Designing a nanobody against Replication factor A protein 3

The starting design is a 119-residue nanobody modelled against one helix of Replication factor A protein 3 from Sistotremastrum. Every structure and outcome described here is computed, and none is measured.

Target sequence: MAQIEDVRINGKMMGEYVGKIARMVGKVNRVVDRSAVFTTSDGMTISVTLLPDAKITDTIVEFVGQVVNDTTLKMLAVYNMGDDEDLLSVVDQTVELIHKPQFSNMFY

Starting nanobody: QVKLQESGGGLVQPGGSLRLSCASSVPISIAYLMGWYRQAPGKQRELVAGIFGNGTEFYADSVKGRFTISRDDAKNTVFLQMNSLTTEDTAVYYCNALIIYGGRLQLYWGQGTQVTVSS

The predicted pose of the binder on its target:
């Protein structure tokens, strides 16, 4: 699933990826029923529809999922990334860089 | 257990030069991105320069033409040559490694090295 075609995006990019699978690093604020309230790397609040067996043990995670709309991601996988919120800033700057036109053909 | 160690910081006059080094405990060829960040007092940590695993370099606009990132895979070391320094370059400089392993992100930081540009 996590092959070269799974691009990392931030919250403001979600509208361009509706219907596609993407990777998003962010902060899990809380889990309510089968949804997570999730702050993306660029600070947007979205909803992530979780699988029943999702194991979220850390504050910072990477979700792999299908973008449903500009505020909703449907989970396929989750990876626990620790609790250091500095990761969000680093990841967001990296995401912005790899999406610049001069670099897009170099990074899957 | 990746360990990064910065060195080469110090006090320098405006217009001067410094060369920072970041030694890695693992081959730097496995890193997706090796980067230099800096944090000035009262400001957020910002990306200064980076070098991707394929050798592609990038620079923040504020340092283009003055700073050069490079790597020596045999020494497991990344360098930042800083020329034409100004007081606005005063900050703690951090080396960082972003490793993508099995589709997962792993982020490692050095402890930082102080660069002070002062008359």
């Amino acid at each position: 699933m996590a092959q070269i075609e799974d691009v990392r995006i931030n919250g403001k990019m979600m509208g361009e990826y509706v219907g596609k699978i993407a990777r998003m690093v962010g902060k899990v604020n809380r889990v309510v029923d089968r949804s997570a309230v999730f702050t993306t790397s660029d600070g947007m609040t979205i909803s992530v529809t979780l699988l029943p067996d999702a194991k979220i043990t850390d504050t910072i995670v990477e979700f792999v999922g299908q973008v449903v709309n500009d505020t909703t991601l449907k989970m396929l996988a989750v990876y626990n990334m620790g609790d250091d919120e500095d990761l969000l800033s680093v990841v967001d700057q990296t995401v912005e860089l790899i999406h610049k036109p001069q670099f897009s053909n170099m990074f899957y | 257990q990746v360990k990064l160690q910065e060195s080469g910081g110090g006090l320098v006059q405006p217009g001067g030069s410094l060369r920072l080094s970041c030694a890695s405990s693992v081959p730097i060829s496995i890193a997706y991105l090796m980067g230099w960040y800096r944090q000035a007092p009262g400001k957020q940590r910002e990306l200064v320069a980076g070098i991707f695993g394929n050798g592609t370099e990038f620079y923040a606009d504020s340092v283009k033409g003055r700073f050069t990132i490079s790597r020596d895979d045999a020494k497991n070391t990344v360098f930042l040559q800083m020329n034409s320094l100004t007081t606005e370059d005063t900050a703690v400089y951090y080396c960082n490694a972003l490793i993508i392993y099995g589709g997962r992100l792993q982020l490692y930081w050095g402890q930082g090295t102080q660069v002070t540009v002062s008359s």

Numbering is sequential along each chain, without an antibody scheme. The binder's Tyr37, Leu98, Leu107 and Trp109 cover the target helix at Leu87, Val90 and Thr94. Its CDR2 loop meets target Leu97, Ile98, Phe103, Met106 and Phe107, while its CDR3 loop reaches target Arg8, Arg23, Tyr79 and Met81. Each step changes the binder, starting from the best design so far, called the parent.

Q: What does Arg104Ile do in CDR3?

A: It is predicted to be tolerated, and the parent stays. Either side chain rests against target Tyr79, suggesting that this contact needs no positive charge.

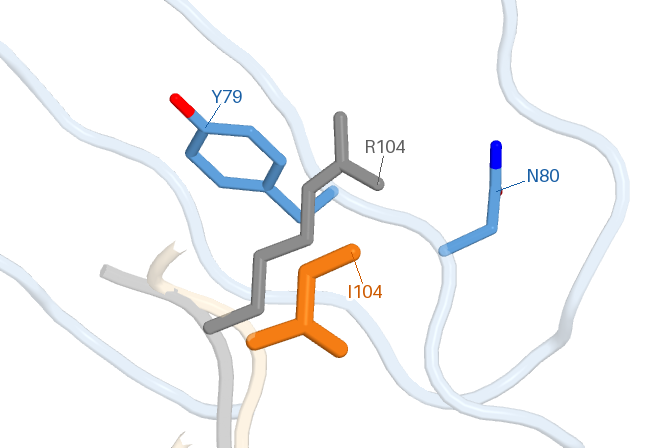
Arg104Ile beside target Tyr79 and Asn80, with the old side chain gray, the new one orange and target residues blue. Throughout, dashed lines are the polar contacts of just the one model drawn; the description keeps to bonds found in a majority of the models.

Q: How does Phe58Leu fare in CDR2?

A: It ranks far worse and is dropped. Phenylalanine lies against target Leu97 and Phe103, whereas the leucine variant cannot be placed reliably. The broad ring may cover this hydrophobic patch better.

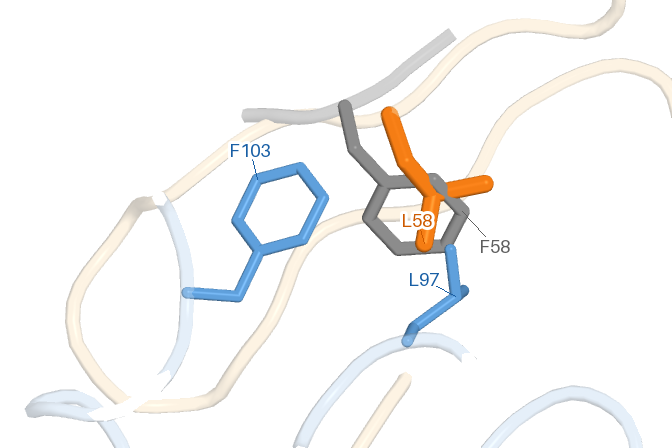
Phe58Leu with target Leu97 and Phe103.

Q: What about Leu105Phe in CDR3?

A: It is favored by the calculation and becomes the parent. Leucine touches target Arg8 and Met81; phenylalanine touches Arg8 and Val91, so the larger side chain may bridge to the helix. Binder Tyr37 also gains a hydrogen bond to target Gln93, replacing one from the binder's Leu47 backbone.

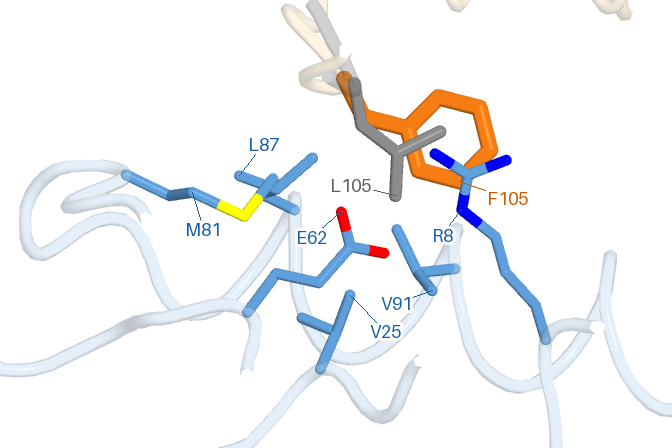
Leu105Phe among target Arg8, Val25, Met81 and Val91.

Q: What follows from Thr56Tyr in CDR2?

A: It ranks worse, so threonine stays. Tyrosine keeps target Phe103 and adds Met106, but binder Asn54 loses target Phe107 and binder Leu107 loses target Asp86. The bulky ring may disturb how the binder sits.

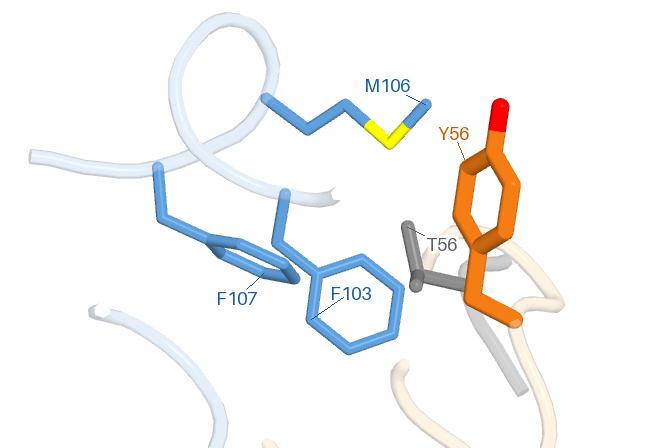
Thr56Tyr near target Phe103, Met106 and Phe107.

Q: How does Leu98Gln in CDR3 compare?

A: It ranks about level and is not kept. Leucine contacts target Val90 and Thr94, while glutamine lies against Thr94 and hydrogen-bonds to it. That bond may offset the lost hydrophobic contact.

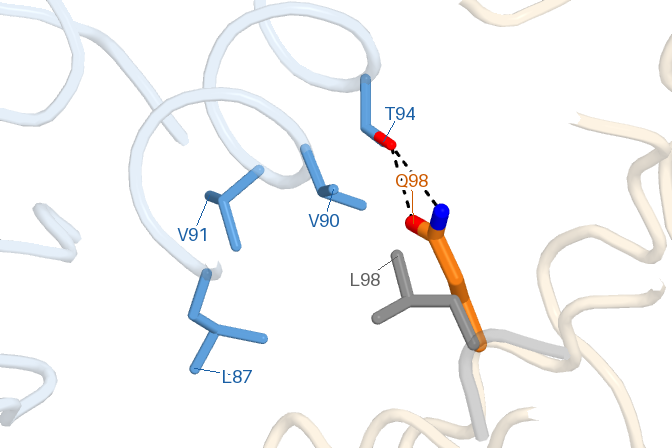
Leu98Gln facing target Val90, Val91 and Thr94.

Q: What happens with Thr56Ala?

A: It is predicted to be highly advantageous and is carried forward. Threonine touches only target Phe103 in the parent, while alanine also reaches Met106. A smaller side chain probably lets CDR2 settle closer. Elsewhere, binder Phe105 gains target Val25 and Met81.

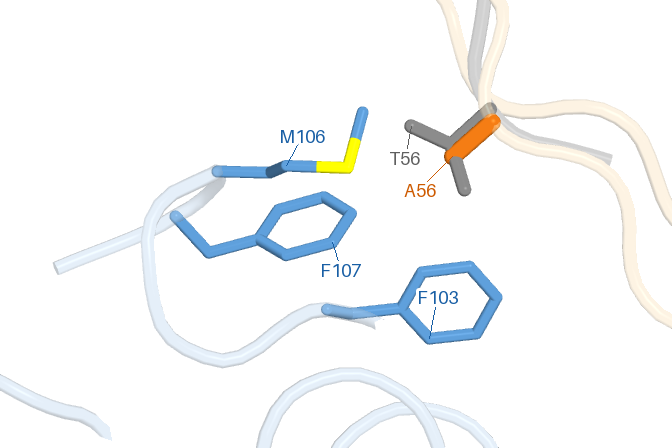
Thr56Ala beside target Phe103, Met106 and Phe107.

Q: And Leu33Phe in CDR1?

A: It ranks better and joins the parent. Phenylalanine keeps the contact with target Thr94 and adds Leu97, one helical turn along. This wider coverage may explain the gain, although binder Leu98 trades target Val90 and Thr94 for Val91.

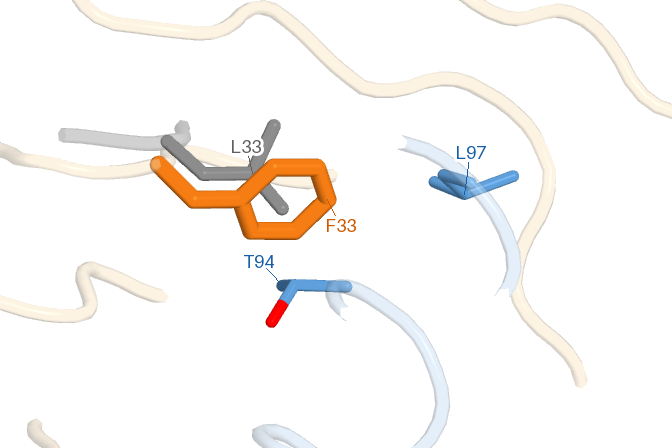
Leu33Phe against target Thr94 and Leu97.

Q: What is the effect of Phe52Val in CDR2?

A: It is strongly disfavored and is discarded. The ring spans target Thr94, Leu97, Ile98 and Phe107, but valine reaches only Leu97. It seems too short to cover both the helix and the following loop.

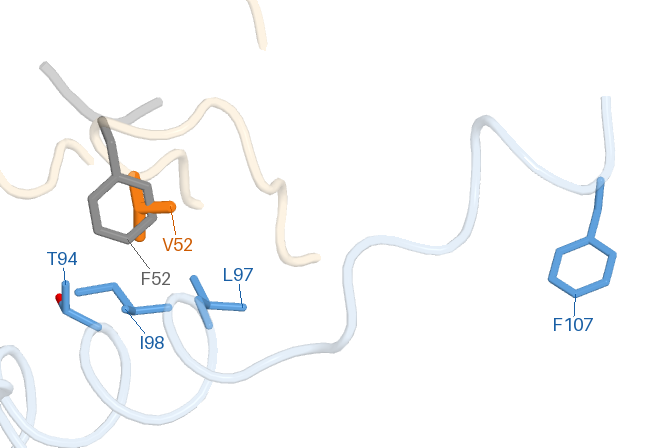
Phe52Val with target Thr94, Leu97, Ile98 and Phe107.

Q: Where does Leu98Trp rank?

A: It ranks far worse, and leucine remains. Contact moves from target Val91 to Arg8 and Thr94 as the binder shifts, and binder Arg45 loses its salt bridge to target Asp86. The large ring probably cannot fit where leucine does.

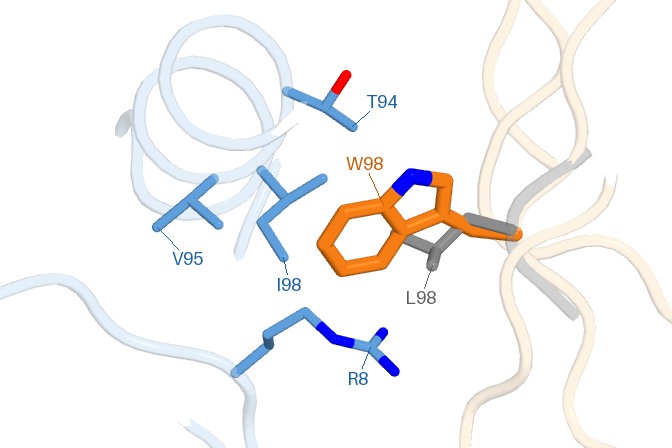
Leu98Trp near target Arg8 and Thr94, with the old binder laid onto the new pose.

Q: What does Tyr32Phe + Phe58Leu + Asn96Ser do across the three CDRs?

A: It is predicted to be very damaging, and none of it is kept. Phe32 retains target Thr94 and adds Ile98 and Tyr108. Leu58 retains target Leu97 but loses Lys100, and Ser96 gives up a faint contact with target Val90. Phe58Leu is a plausible cause, given its earlier result alone, but this step cannot separate the changes.

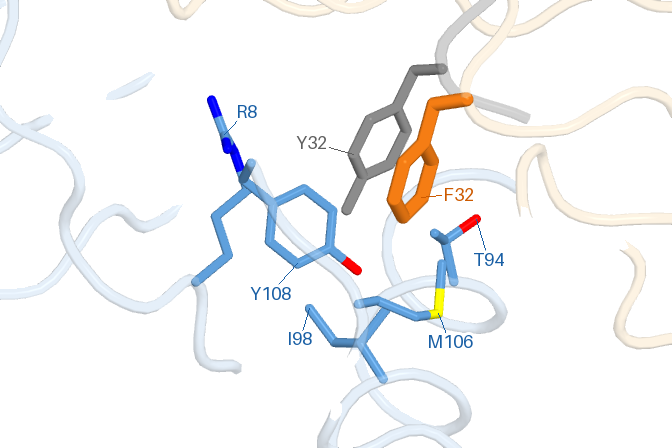
Tyr32Phe among target Thr94, Ile98 and Tyr108.

Q: How does Phe52Tyr fare?

A: It is heavily disfavored, so phenylalanine stays. The binder takes a different pose, with the ring leaving its four target neighbors for Val90 and Gln93. The added hydroxyl may be costly to bury in the original, largely hydrophobic site.

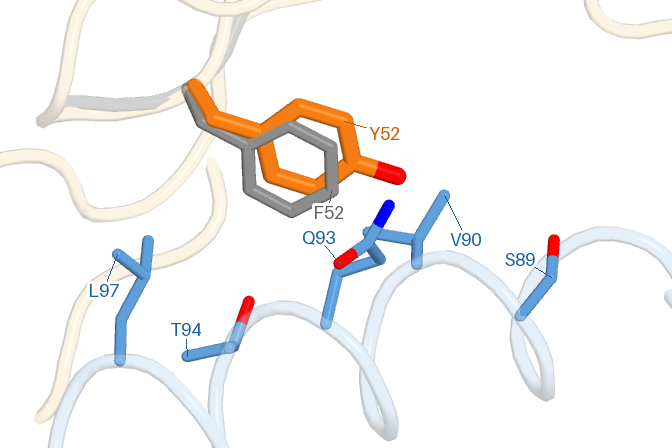
Phe52Tyr near target Val90 and Gln93, with the old binder laid onto the new pose.

Q: What comes of Ile100Tyr + Gly103Asn + Gln106Ser in CDR3?

A: The set is predicted to be advantageous, and all three changes enter the parent. Tyr100 hydrogen-bonds to target Arg23, where isoleucine has no lasting contact. Asn103 rests on target Tyr79, whereas glycine only grazes Met81. Ser106 brushes target Leu87, where glutamine has no regular partner. The loop appears to engage the target's strands more fully, though no single change can take the credit.

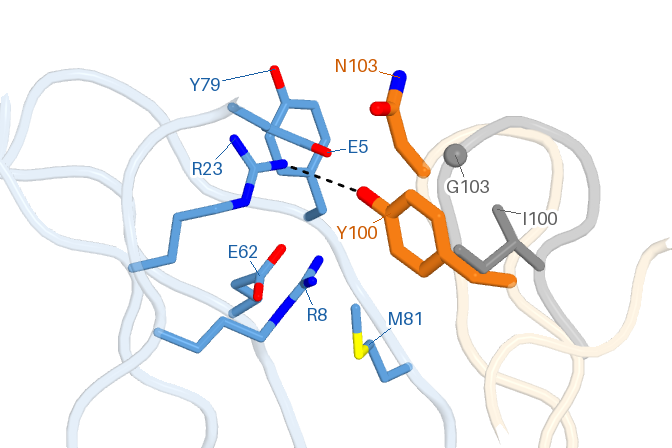
Ile100Tyr + Gly103Asn with target Arg23, Tyr79 and Met81.

Q: What about Leu98Tyr?

A: It ranks far worse and is set aside. Leucine sits against target Val91, but the variant has no dependable pose, so its contacts cannot explain the result.

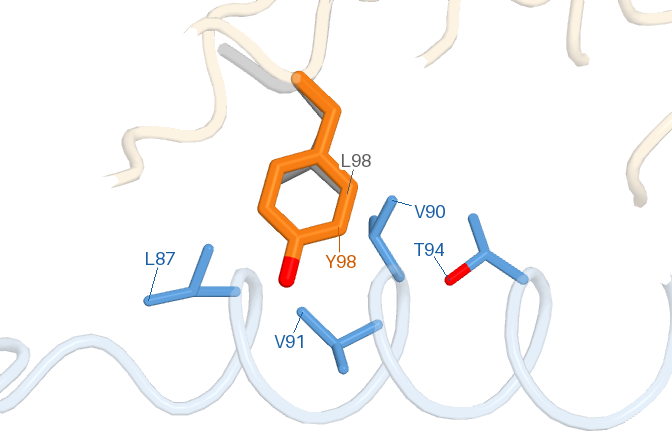
Leu98Tyr laid onto the parent's pose, near target Val90, Val91 and Thr94.

Q: How does Leu98His compare?

A: It is predicted to be severely damaging, and the parent stands. The binder shifts, and histidine only skims target Arg8 and Thr94 instead of meeting Val91. With glutamine tolerated in an earlier parent, a rigid ring seems a likelier problem than polarity.

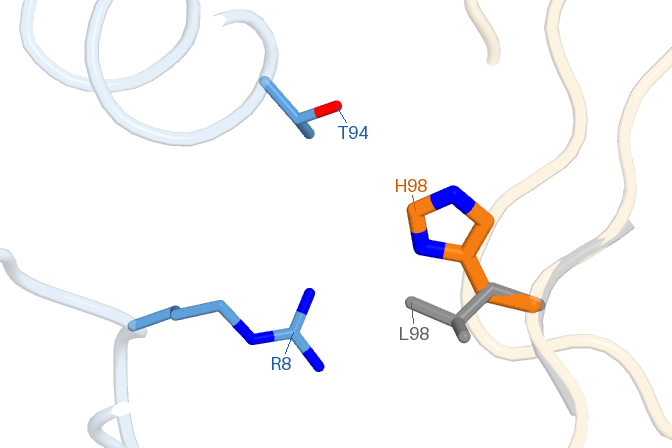
Leu98His near target Arg8 and Thr94, with the old binder laid onto the new pose.

Q: What happens with Asn54Tyr + Phe58Leu + Arg104Lys?

A: The calculation strongly disfavors the set, which is dropped. In the parent, Asn54 hydrogen-bonds to the backbone of target Met106 and touches Phe107. Binder Phe58 meets target Leu97, and binder Arg104 forms a salt bridge with target Asp58. The variant's placement is too uncertain to show what survives. Phe58Leu is again a suspect, but the others may contribute.

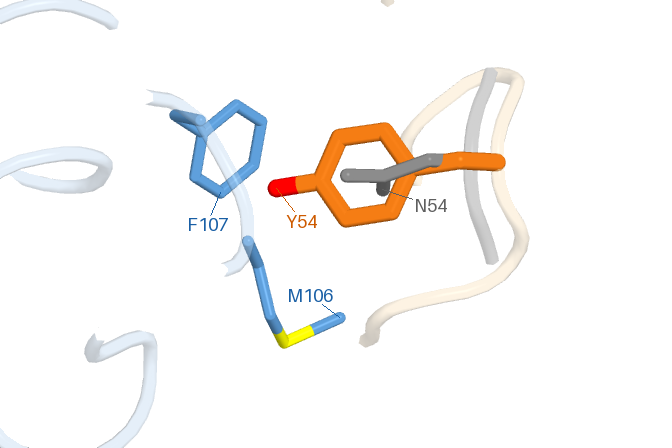
Asn54Tyr laid onto the parent's pose, beside target Met106 and Phe107.

Q: What does Asn103Asp do?

A: It is predicted to be tolerated but is not adopted. Both side chains lie against target Tyr79, so their shared shape may matter more than charge.

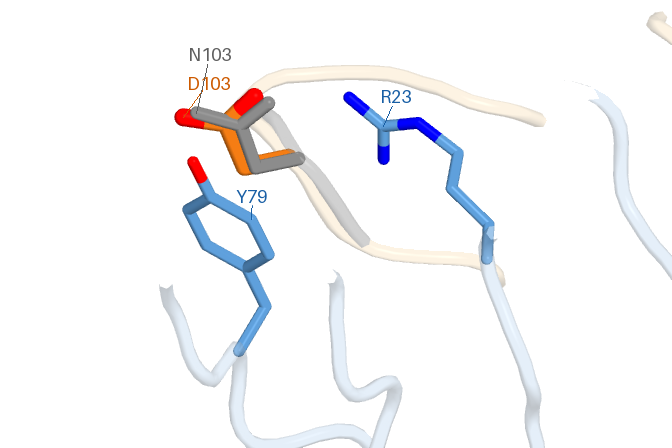
Asn103Asp with target Arg23 and Tyr79.

Q: And Ala56Gly?

A: It ranks about the same, and alanine stays. Alanine contacts target Phe103, Met106 and Phe107, while glycine just brushes the first two. New contacts may compensate: binder Phe52 reaches target Phe103, and the binder's Glu57 backbone hydrogen-bonds to target Gln102.

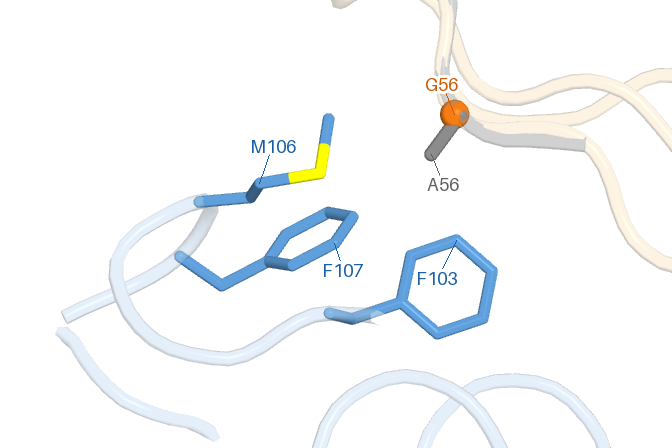
Ala56Gly near target Phe103, Met106 and Phe107.

The best design carries Leu33Phe + Thr56Ala + Ile100Tyr + Gly103Asn + Leu105Phe + Gln106Ser. It ranks far better than the start, and its interface is predicted with confidence.

Final nanobody: QVKLQESGGGLVQPGGSLRLSCASSVPISIAYFMGWYRQAPGKQRELVAGIFGNGAEFYADSVKGRFTISRDDAKNTVFLQMNSLTTEDTAVYYCNALIYYGNRFSLYWGQGTQVTVSS

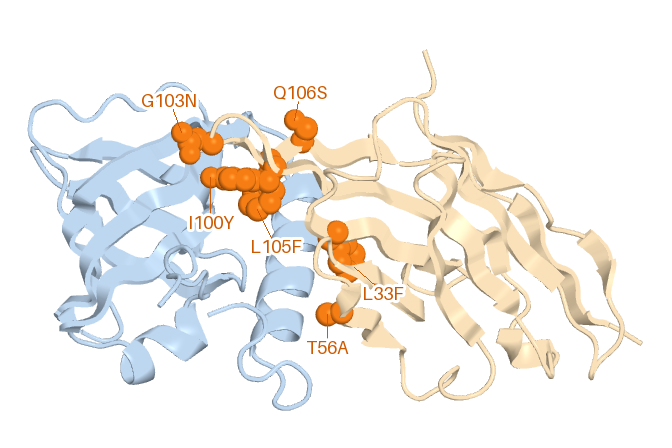
The final complex, with the target pale blue, the binder pale orange and the changed side chains as orange spheres.

The predictions favor a hydrophobic core of binder phenylalanines: Phe33, Phe52 and Phe58 around target Leu97, and Phe105 between the target's helix and strands. They favor a very small side chain at binder position 56, alanine or glycine, and a flexible one without a ring at 98, such as leucine.

Around that core, the favored model has binder Tyr37, Asn54 and Tyr100 hydrogen-bonding to target Gln93, the Met106 backbone and Arg23, and binder Arg45 and Arg104 pairing with target Asp86 and Asp58, though the separate worth of these bonds is unresolved. The calculations argue against binders with valine or tyrosine at 52, tyrosine at 56, leucine at 58, or an aromatic ring at 98.